# Fitting an antibody to the strands of a cohesin domain

A methionine on a beta strand offers a greasy foothold in a site otherwise rich in small and polar residues. It belongs to the target, a cohesin domain-containing protein from Acidobacteriota, and the binder was an antibody Fv. All structures and outcomes here were predicted by computer, with no laboratory measurement.

Target sequence: MTQPAGSTFAVNVLLTGAQNVYSVPLQVSYDPKVLQVVNVSNGGLLSQDGQAVALVHRDDEQSGALQITATRPPGSAGISGQGAVVTLTFMAKASGQSTLTISKGGAKDPSMQSLPVSGAVATVTVQ

Starting antibody: VH: DVQLQESGPGLVKPSQSLSLTCSVTGYSITSSGFWNWIRQFPGNKLEWMGYIRDDGSTRYNPSLKNRVSITRDTSKNQFFLKLNSVTAEDTARYYCTRTYPAFDYWGQGTLVTVSA VL: DIVMTQSQKFMSTSVGDRVSITCKASQNIDTNLAWYQQKPGQSPKLLIYSISIRYTGVPDRFTGSGSGTDFTLTINNMKSEDLADYFCQQSGQLPFTFGAGTKLELK

The two are predicted to dock like this:
């Protein structure tokens, strides 16, 4: 995707084939010279039954590492399906190209046992 | 708390240059963000004129046909608008703004009238 | 330049109403859409960016929706303090451009 410097845009982190998902810890890598993280919000998948989602995130702007954990309420069942786990909002800072990489992505069931997931890659070009 | 304040002459004669200052407090203009000039004409139409970035680089609205320049003085935490060869059509309220994530902080605006 | 069209220049409304203000871009602008509120004698205030994300301090009754070229600002449970001009703005392409605005008035 292509964005002018000074624009703000959103990207969804999708989870497909979710079964019994309670918590999604993930890390997003980006080029901090090109992009600025300005918001991390609930994507809707983990709240599709109307329950709230606890969304904890930390952005290391020096390395371009955004750590996120989205978790359903304590004692709740997992969610199955597909959709956006989180929505990431970036500001385009400088001309260049940034890859968005989901690293250390995982999913946990209500017993905090690991579920299989795979990562994704996207590219943003700033003009 | 971030605040922006425009200052400069309210009356400019045709063919002269309009010069305005934006004074910024509570946030450094060299921190992340874009520092814009936006004007509002009689009738409420808004026009983005250009920005100076935190690194000092600029981009301008092509409709201003190279009449505009935006500069800064980082030691005073100020940025400036210069608009050359003004006509009555440049009469407007001029705002300075910050982008982060969009135009989130605006000055109160200063009215500039171009009249002989 | 991308032209942003707000076809409704004026809208009459009452306190408690649900109000929808529309904005159309002349070409696809992805998610690069913001909404601003301007009351008489005041500077514009950012309400919503990236189509649907409320800026800090903006009440929940303001919601944004749409995609691509067609966008809507909705005010649920309209309050008297919401009487203002509303502008959409695109940042998908330079120069950044605004709609002509929609003025909310009491019936």
């Amino acid at each position: 995707m292509t964005q002018p410097a000074g624009s703000t845009f959103a990207v969804n982190v999708l989870l497909t084939g979710a079964q019994n998902v309670y918590s999604v810890p993930l890390q997003v890598s980006y080029d901090p010279k090109v992009l600025q993280v300005v918001n991390v919000s609930n994507g809707g998948l983990l709240s599709q039954d109307g329950q709230a989602v606890a969304l904890v995130h930390r952005d290391d702007e020096q390395s371009g590492a955004l750590q996120i954990t989205a978790t359903r309420p304590p004692g709740s069942a997992g969610i199955s399906g597909q959709g956006a786990v989180v929505t990431l909002t970036f500001m385009a800072k400088a001309s260049g190209q940034s890859t968005l990489t989901i690293s250390k992505g995982g999913a946990k069931d209500p017993s905090m046992q690991s579920l299989p997931v795979s990562g994704a890659v996207a590219t943003v070009t700033v003009q | 708390d971030v605040q922006l304040q425009e200052s400069g002459p309210g009356l400019v004669k045709p063919s002269q240059s309009l010069s305005l200052t934006c004074s910024v407090t509570g946030y450094s203009i060299t921190s992340s963000g874009f520092w814009n000039w936006i004007r509002q004409f009689p009738g409420n139409k808004l026009e983005w004129m250009g920005y100076i970035r935190d690194d000092g680089s600029t981009r301008y609205n092509p409709s201003l046909k190279n009449r505009v320049s935006i500069t800064r003085d980082t030691s005073k935490n100020q940025f400036f608008l210069k608009l050359n060869s003004v006509t009555a059509e440049d009469t407007a309220r001029y705002y300075c703004t910050r982008t982060y994530p969009a135009f989130d902080y605006w000055g109160q605006g200063t009215l500039v009238t171009v009249s002989a | 330049d991308i032209v942003m069209t707000q076809s409704q220049k004026f809208m009459s409304t009452s306190v408690g109403d649900r109000v929808s203000i529309t904005c159309k871009a002349s070409q696809n602008i992805d998610t690069n859409l913001a909404w601003y509120q301007q009351k008489p004698g005041q500077s514009p205030k950012l309400l919503i960016y990236s189509i649907s994300i409320r800026y800090t301090g903006v009440p929940d009754r303001f919601t944004g929706s749409g995609s691509g070229t067609d966008f809507t600002l909705t005010i649920n449970n309209m309050k008297s303090e919401d009487l203002a001009d509303y502008f959409c703005q695109q940042s998908g392409q330079l120069p950044f451009t605004f709609g002509a605005g929609t003025k909310l008035e009491l019936k």

H: and L: mark the antibody's heavy and light chains, each numbered sequentially, and unprefixed residues are the target's. Every variant was made from the parent, the best design at that point.

## The contacts along Q3 to A10

The first swap was H:Y51->M in CDR-H2, where the tyrosine lay against A5 and hydrogen-bonded to its backbone. The variant ranked far worse, and the model could not place it reliably. Methionine has neither ring nor hydroxyl, so this parent probably depended on one or both.

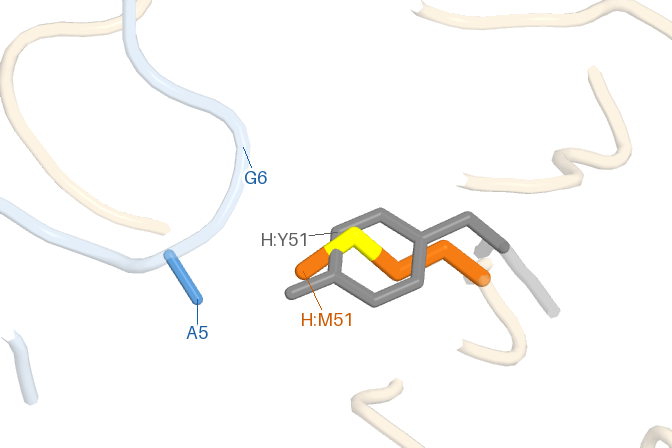
H:Y51->M beside A5 and G6, with the old side chain gray, the new one orange and target residues blue. In every panel, a dashed line is a polar contact in that particular model; the text goes by what most predictions agree on, which may be fewer bonds.

L:S50->R replaced a CDR-L2 serine that only grazed T8, F9, A10 and T89. The predicted effect was strongly negative. No dependable pose emerged, perhaps because a long, charged side chain suited this uncharged patch poorly.

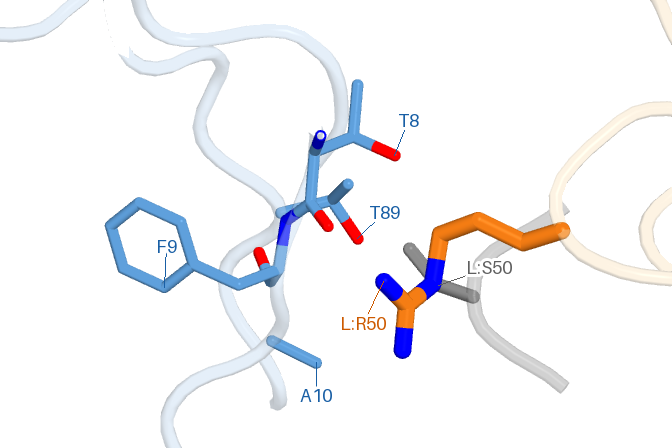
L:S50->R near T8, F9, A10 and T89.

L:S50->D offered the same lightly touched patch a short acid. The variant was much less likely to bind, by the model, and its placement was uncertain. Stripping water from a charge without supplying a partner is costly, which could explain both results.

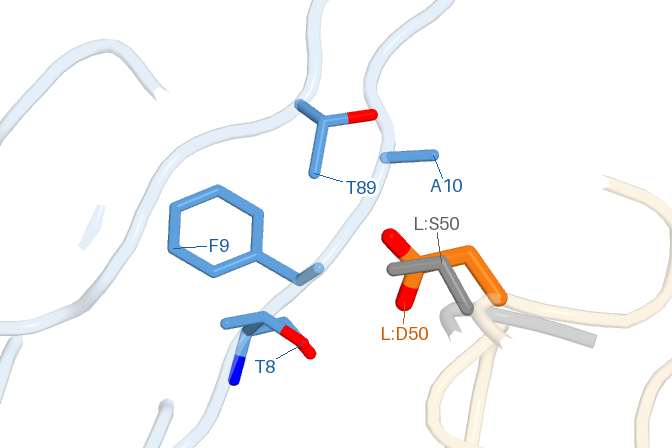
L:S50->D near T8, F9, A10 and T89.

In CDR-L1, L:N32->F changed an asparagine that hydrogen-bonded to Q3. It ranked far worse, with no convincing complex. Phenylalanine cannot make that bond and may also have been too bulky.

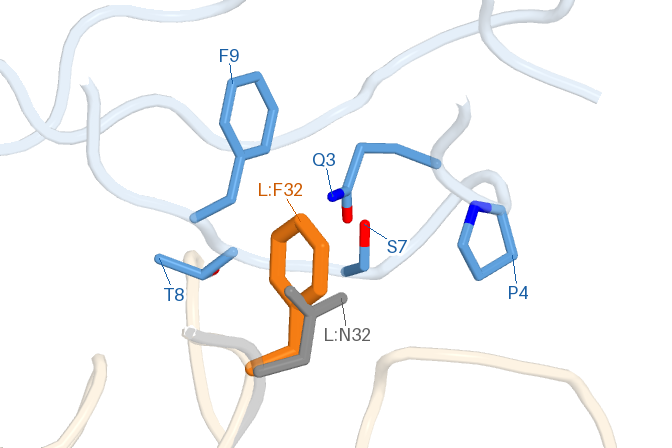
L:N32->F, overlaid on the parent's pose, near Q3, P4, S7, T8 and F9.

## Around M91 and T8

H:Y100->S shortened a CDR-H3 residue that leaned on Q36, V38 and M91 and hydrogen-bonded to Q36. The modelled interface improved, and this became the parent. Serine kept contact with M91, while H:P101 settled against T8 and the backbone hydrogen bond to T8 passed from H:P101 to H:A102. The benefit may have come from this reseating of the loop.

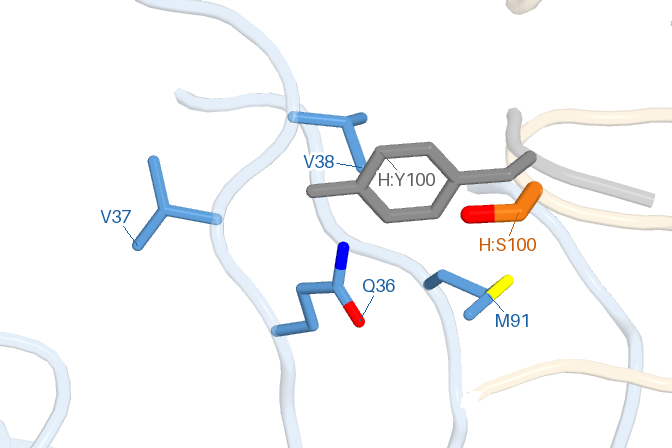
H:Y100->S facing Q36, V37, V38 and M91.

L:S91->I enlarged a CDR-L3 serine resting on S7. It was predicted to weaken binding sharply, and no reliable pose was found. A branched hydrocarbon may have been hard to fit so near the strand.

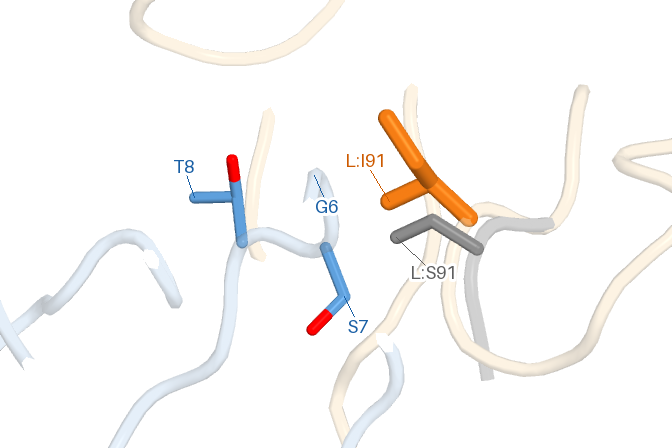
L:S91->I beside G6, S7 and T8.

Next came L:S50->N + L:I53->Q + L:G92->W. All three old residues made only glancing contact: the serine with T8 to A10 and T89, the isoleucine with N39, S41 and T89, and the glycine with P4. The variant ranked far worse and could not be placed with confidence. Tryptophan's bulk is one suspect, but none of these swaps was tested alone.

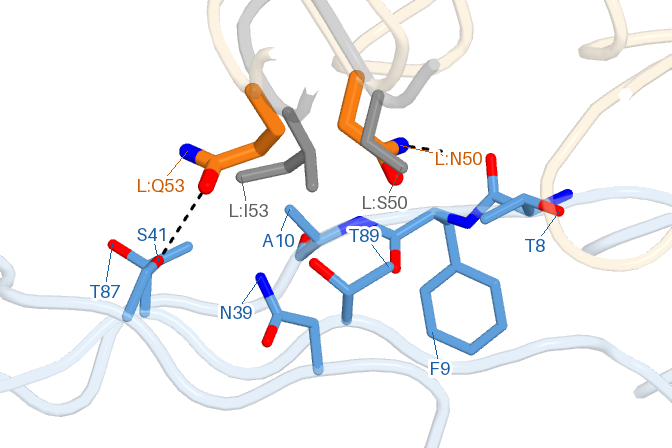
L:S50->N + L:I53->Q near T8, F9, A10, N39, S41 and T89.

H:F34->G removed a CDR-H1 ring that spanned A5, G6, M91 and K93. By the model, binding became far less likely. No trustworthy pose remained, suggesting that the ring had been an anchor bridging two stretches of the target.

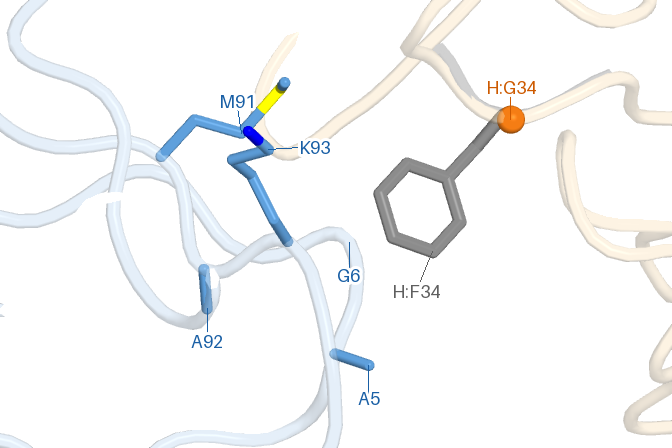
H:F34->G, overlaid on the parent's pose, with A5, G6, M91, A92 and K93.

L:S50->T added a methyl group to the serine that skimmed T8, F9, A10 and T89. The predicted effect was positive, and the swap was carried forward. Threonine sat snugly against those same residues. It probably filled a small gap while avoiding the charge that arginine and aspartate had brought.

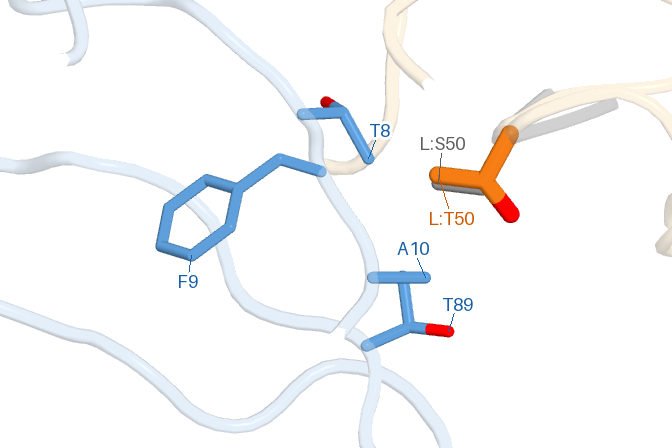
L:S50->T near T8, F9, A10 and T89.

## The Q36 and V38 patch

H:S100->Y restored the original tyrosine where serine now hydrogen-bonded to Q36 and touched M91. It ranked worse, so serine stayed. The ring covered Q36, V38 and M91 but made no hydrogen bond to Q36, and the bond to T8 moved back from H:A102 to H:P101. This again suggested that the seating of the loop mattered more than the extra packing.

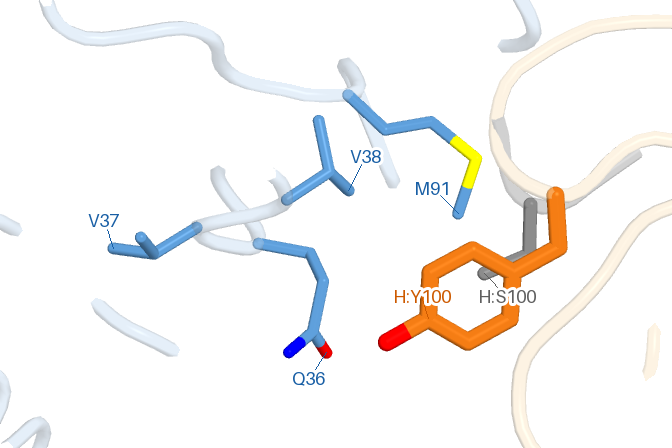
H:S100->Y facing Q36, V37, V38 and M91.

H:S32->V + H:S100->Y + H:P101->A combined that swap with two others. Both serines had hydrogen-bonded to Q36, H:S100 also met M91, and the proline lay on V38. The combination was predicted to strengthen binding and became the parent.

H:V32 packed against Q36 and K93, and H:Y100 against Q36 and V38, with a hydrogen bond to Q36. H:A101 only brushed T8 and V38. Elsewhere, H:F34 reached A92, L:N32 reached F9 and L:Y49 reached V38. Losing the rigid proline may have let the loop hold tyrosine while keeping the bond from H:A102 to T8, though the valine could matter just as much.

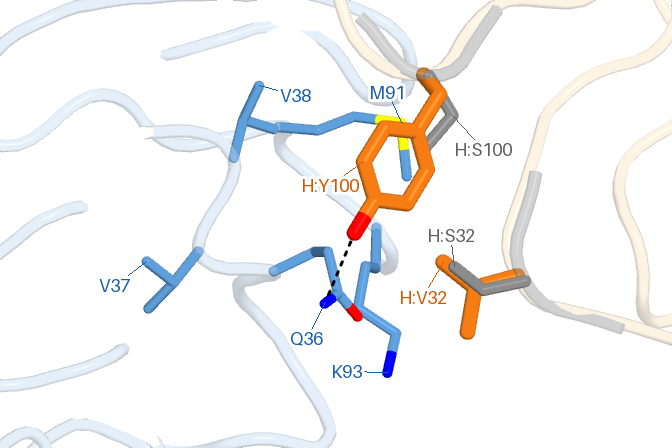
H:S100->Y + H:S32->V with Q36, V37, V38, M91 and K93.

## The backbone of A5 and A10

H:Y51->M was tried on this parent too, again removing a ring and a hydrogen bond from A5. The ranking was essentially unchanged, and the parent was kept. Methionine touched G6, and H:Y100 gained a hydrogen bond to the V37 backbone. Against that, packing on A92, A94 and N39 was lost, and H:R53 came close to the similarly charged K93. Contacts acquired since the start may have made the tyrosine less critical.

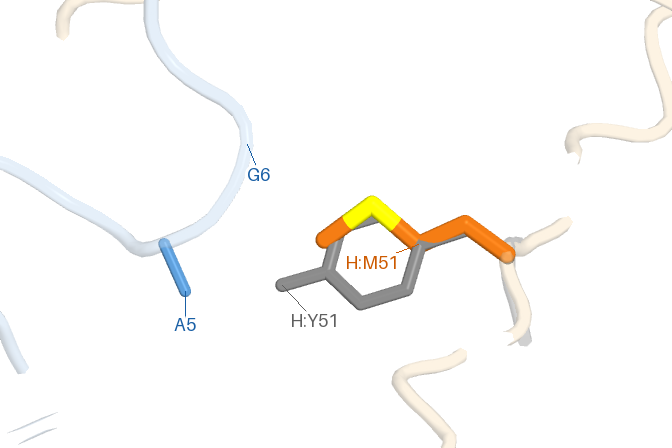
H:Y51->M beside A5 and G6.

L:T31->L replaced a CDR-L1 threonine that sat against A10 and hydrogen-bonded to its backbone. The modelled interface deteriorated badly. Leucine still touched A10 but could not make the bond, and the light chain lost packing on F9, N39 and T89. New heavy-chain hydrogen bonds to S95 and T8 did not compensate. The threonine's hydroxyl had probably helped position the light chain.

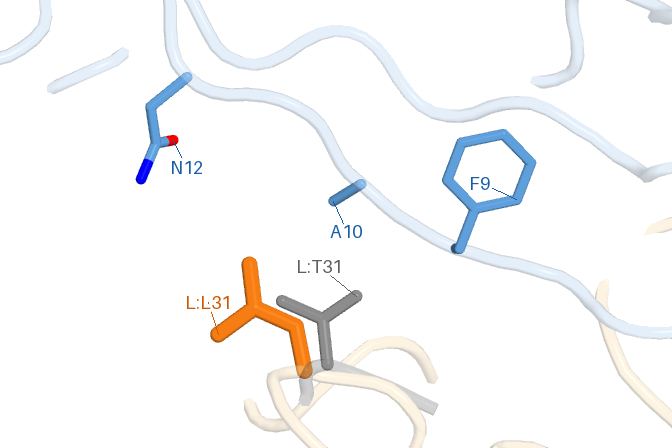
L:T31->L next to F9, A10 and N12.

H:Y51->F + H:T99->H + L:I53->T altered the tyrosine bonded to A5, a threonine grazing G6, T8 and M91, and the isoleucine skimming N39, S41 and T89. The predicted effect was large and negative. Phenylalanine stayed on A5 without the hydrogen bond, histidine met S7 and bonded to the G6 backbone, and L:T53 scarcely reached N39. Backbone bonding to T8 shifted from H:A102 to H:Y100 and H:A101, and light-chain contacts with F9 and N39 disappeared. Histidine may have displaced the loop, but its share cannot be separated out.

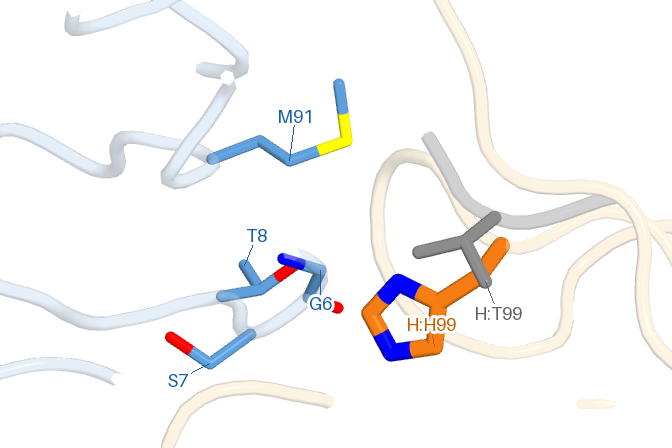
H:T99->H among G6, S7, T8 and M91.

## The CDR3 loops

H:Y100->V + L:S91->L + L:F96->Y changed the tyrosine on Q36 and V38, a serine that touched S7 and bonded to the T8 backbone, and a ring resting on G6. The variant ranked far worse. Valine's backbone bonded to T8, leucine pressed on S7 and T8 without serine's hydrogen bond, and L:Y96 made only faint contact with A5 to S7. The heavy chain also lost contacts with A5, A92 and Q127. The earlier isoleucine result casts suspicion on bulk at L:S91, without proving it responsible here.

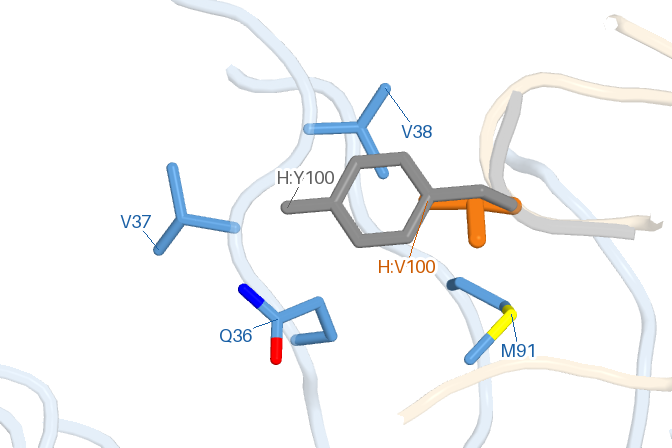
H:Y100->V facing Q36, V37, V38 and M91.

H:Y100->I changed only the tyrosine that bonded to Q36 and lay across Q36 and V38. Predicted binding stayed about level, and the parent was retained. Isoleucine gave up those contacts, while its backbone bonded to T8. The ring therefore seemed dispensable.

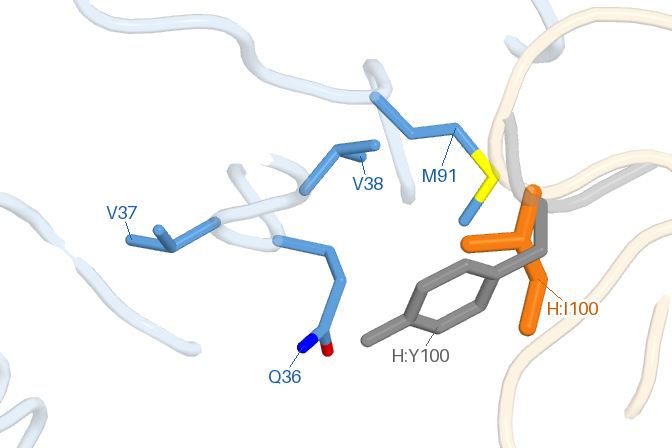
H:Y100->I facing Q36, V37, V38 and M91.

## The whole interface

The best design came from H:S32->V + H:S100->Y + H:P101->A. With the original tyrosine restored, it differed from the start by H:S32->V + H:P101->A + L:S50->T. It ranked far better than the starting antibody, and its interface was predicted with confidence.

Final antibody: VH: DVQLQESGPGLVKPSQSLSLTCSVTGYSITSVGFWNWIRQFPGNKLEWMGYIRDDGSTRYNPSLKNRVSITRDTSKNQFFLKLNSVTAEDTARYYCTRTYAAFDYWGQGTLVTVSA VL: DIVMTQSQKFMSTSVGDRVSITCKASQNIDTNLAWYQQKPGQSPKLLIYTISIRYTGVPDRFTGSGSGTDFTLTINNMKSEDLADYFCQQSGQLPFTFGAGTKLELK

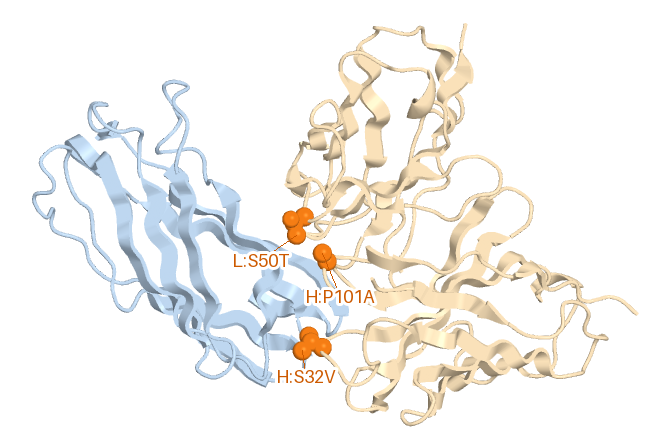
The final complex, with the target pale blue, the antibody pale orange and side chains that differ from the start as orange spheres.

The predictions favor small, uncharged polar residues along the target's Q3 to A10 stretch: L:T31 bonding to the A10 backbone, L:N32 to Q3, L:S91 to the T8 backbone, and L:T50 fitting between that strand and T89. They argue against larger hydrophobic residues at the first three positions and against charge at the last.

On the heavy chain, they favor keeping the H:F34 ring across A5, G6 and M91, with CDR-H3 seated so that H:A102 bonds to T8. The compact, nonpolar H:V32 and H:A101 are supported only as a set with H:Y100, although that position then tolerated isoleucine. H:Y51 remains the safer choice at A5, since methionine was tolerated only once the rest of the modelled interface had improved.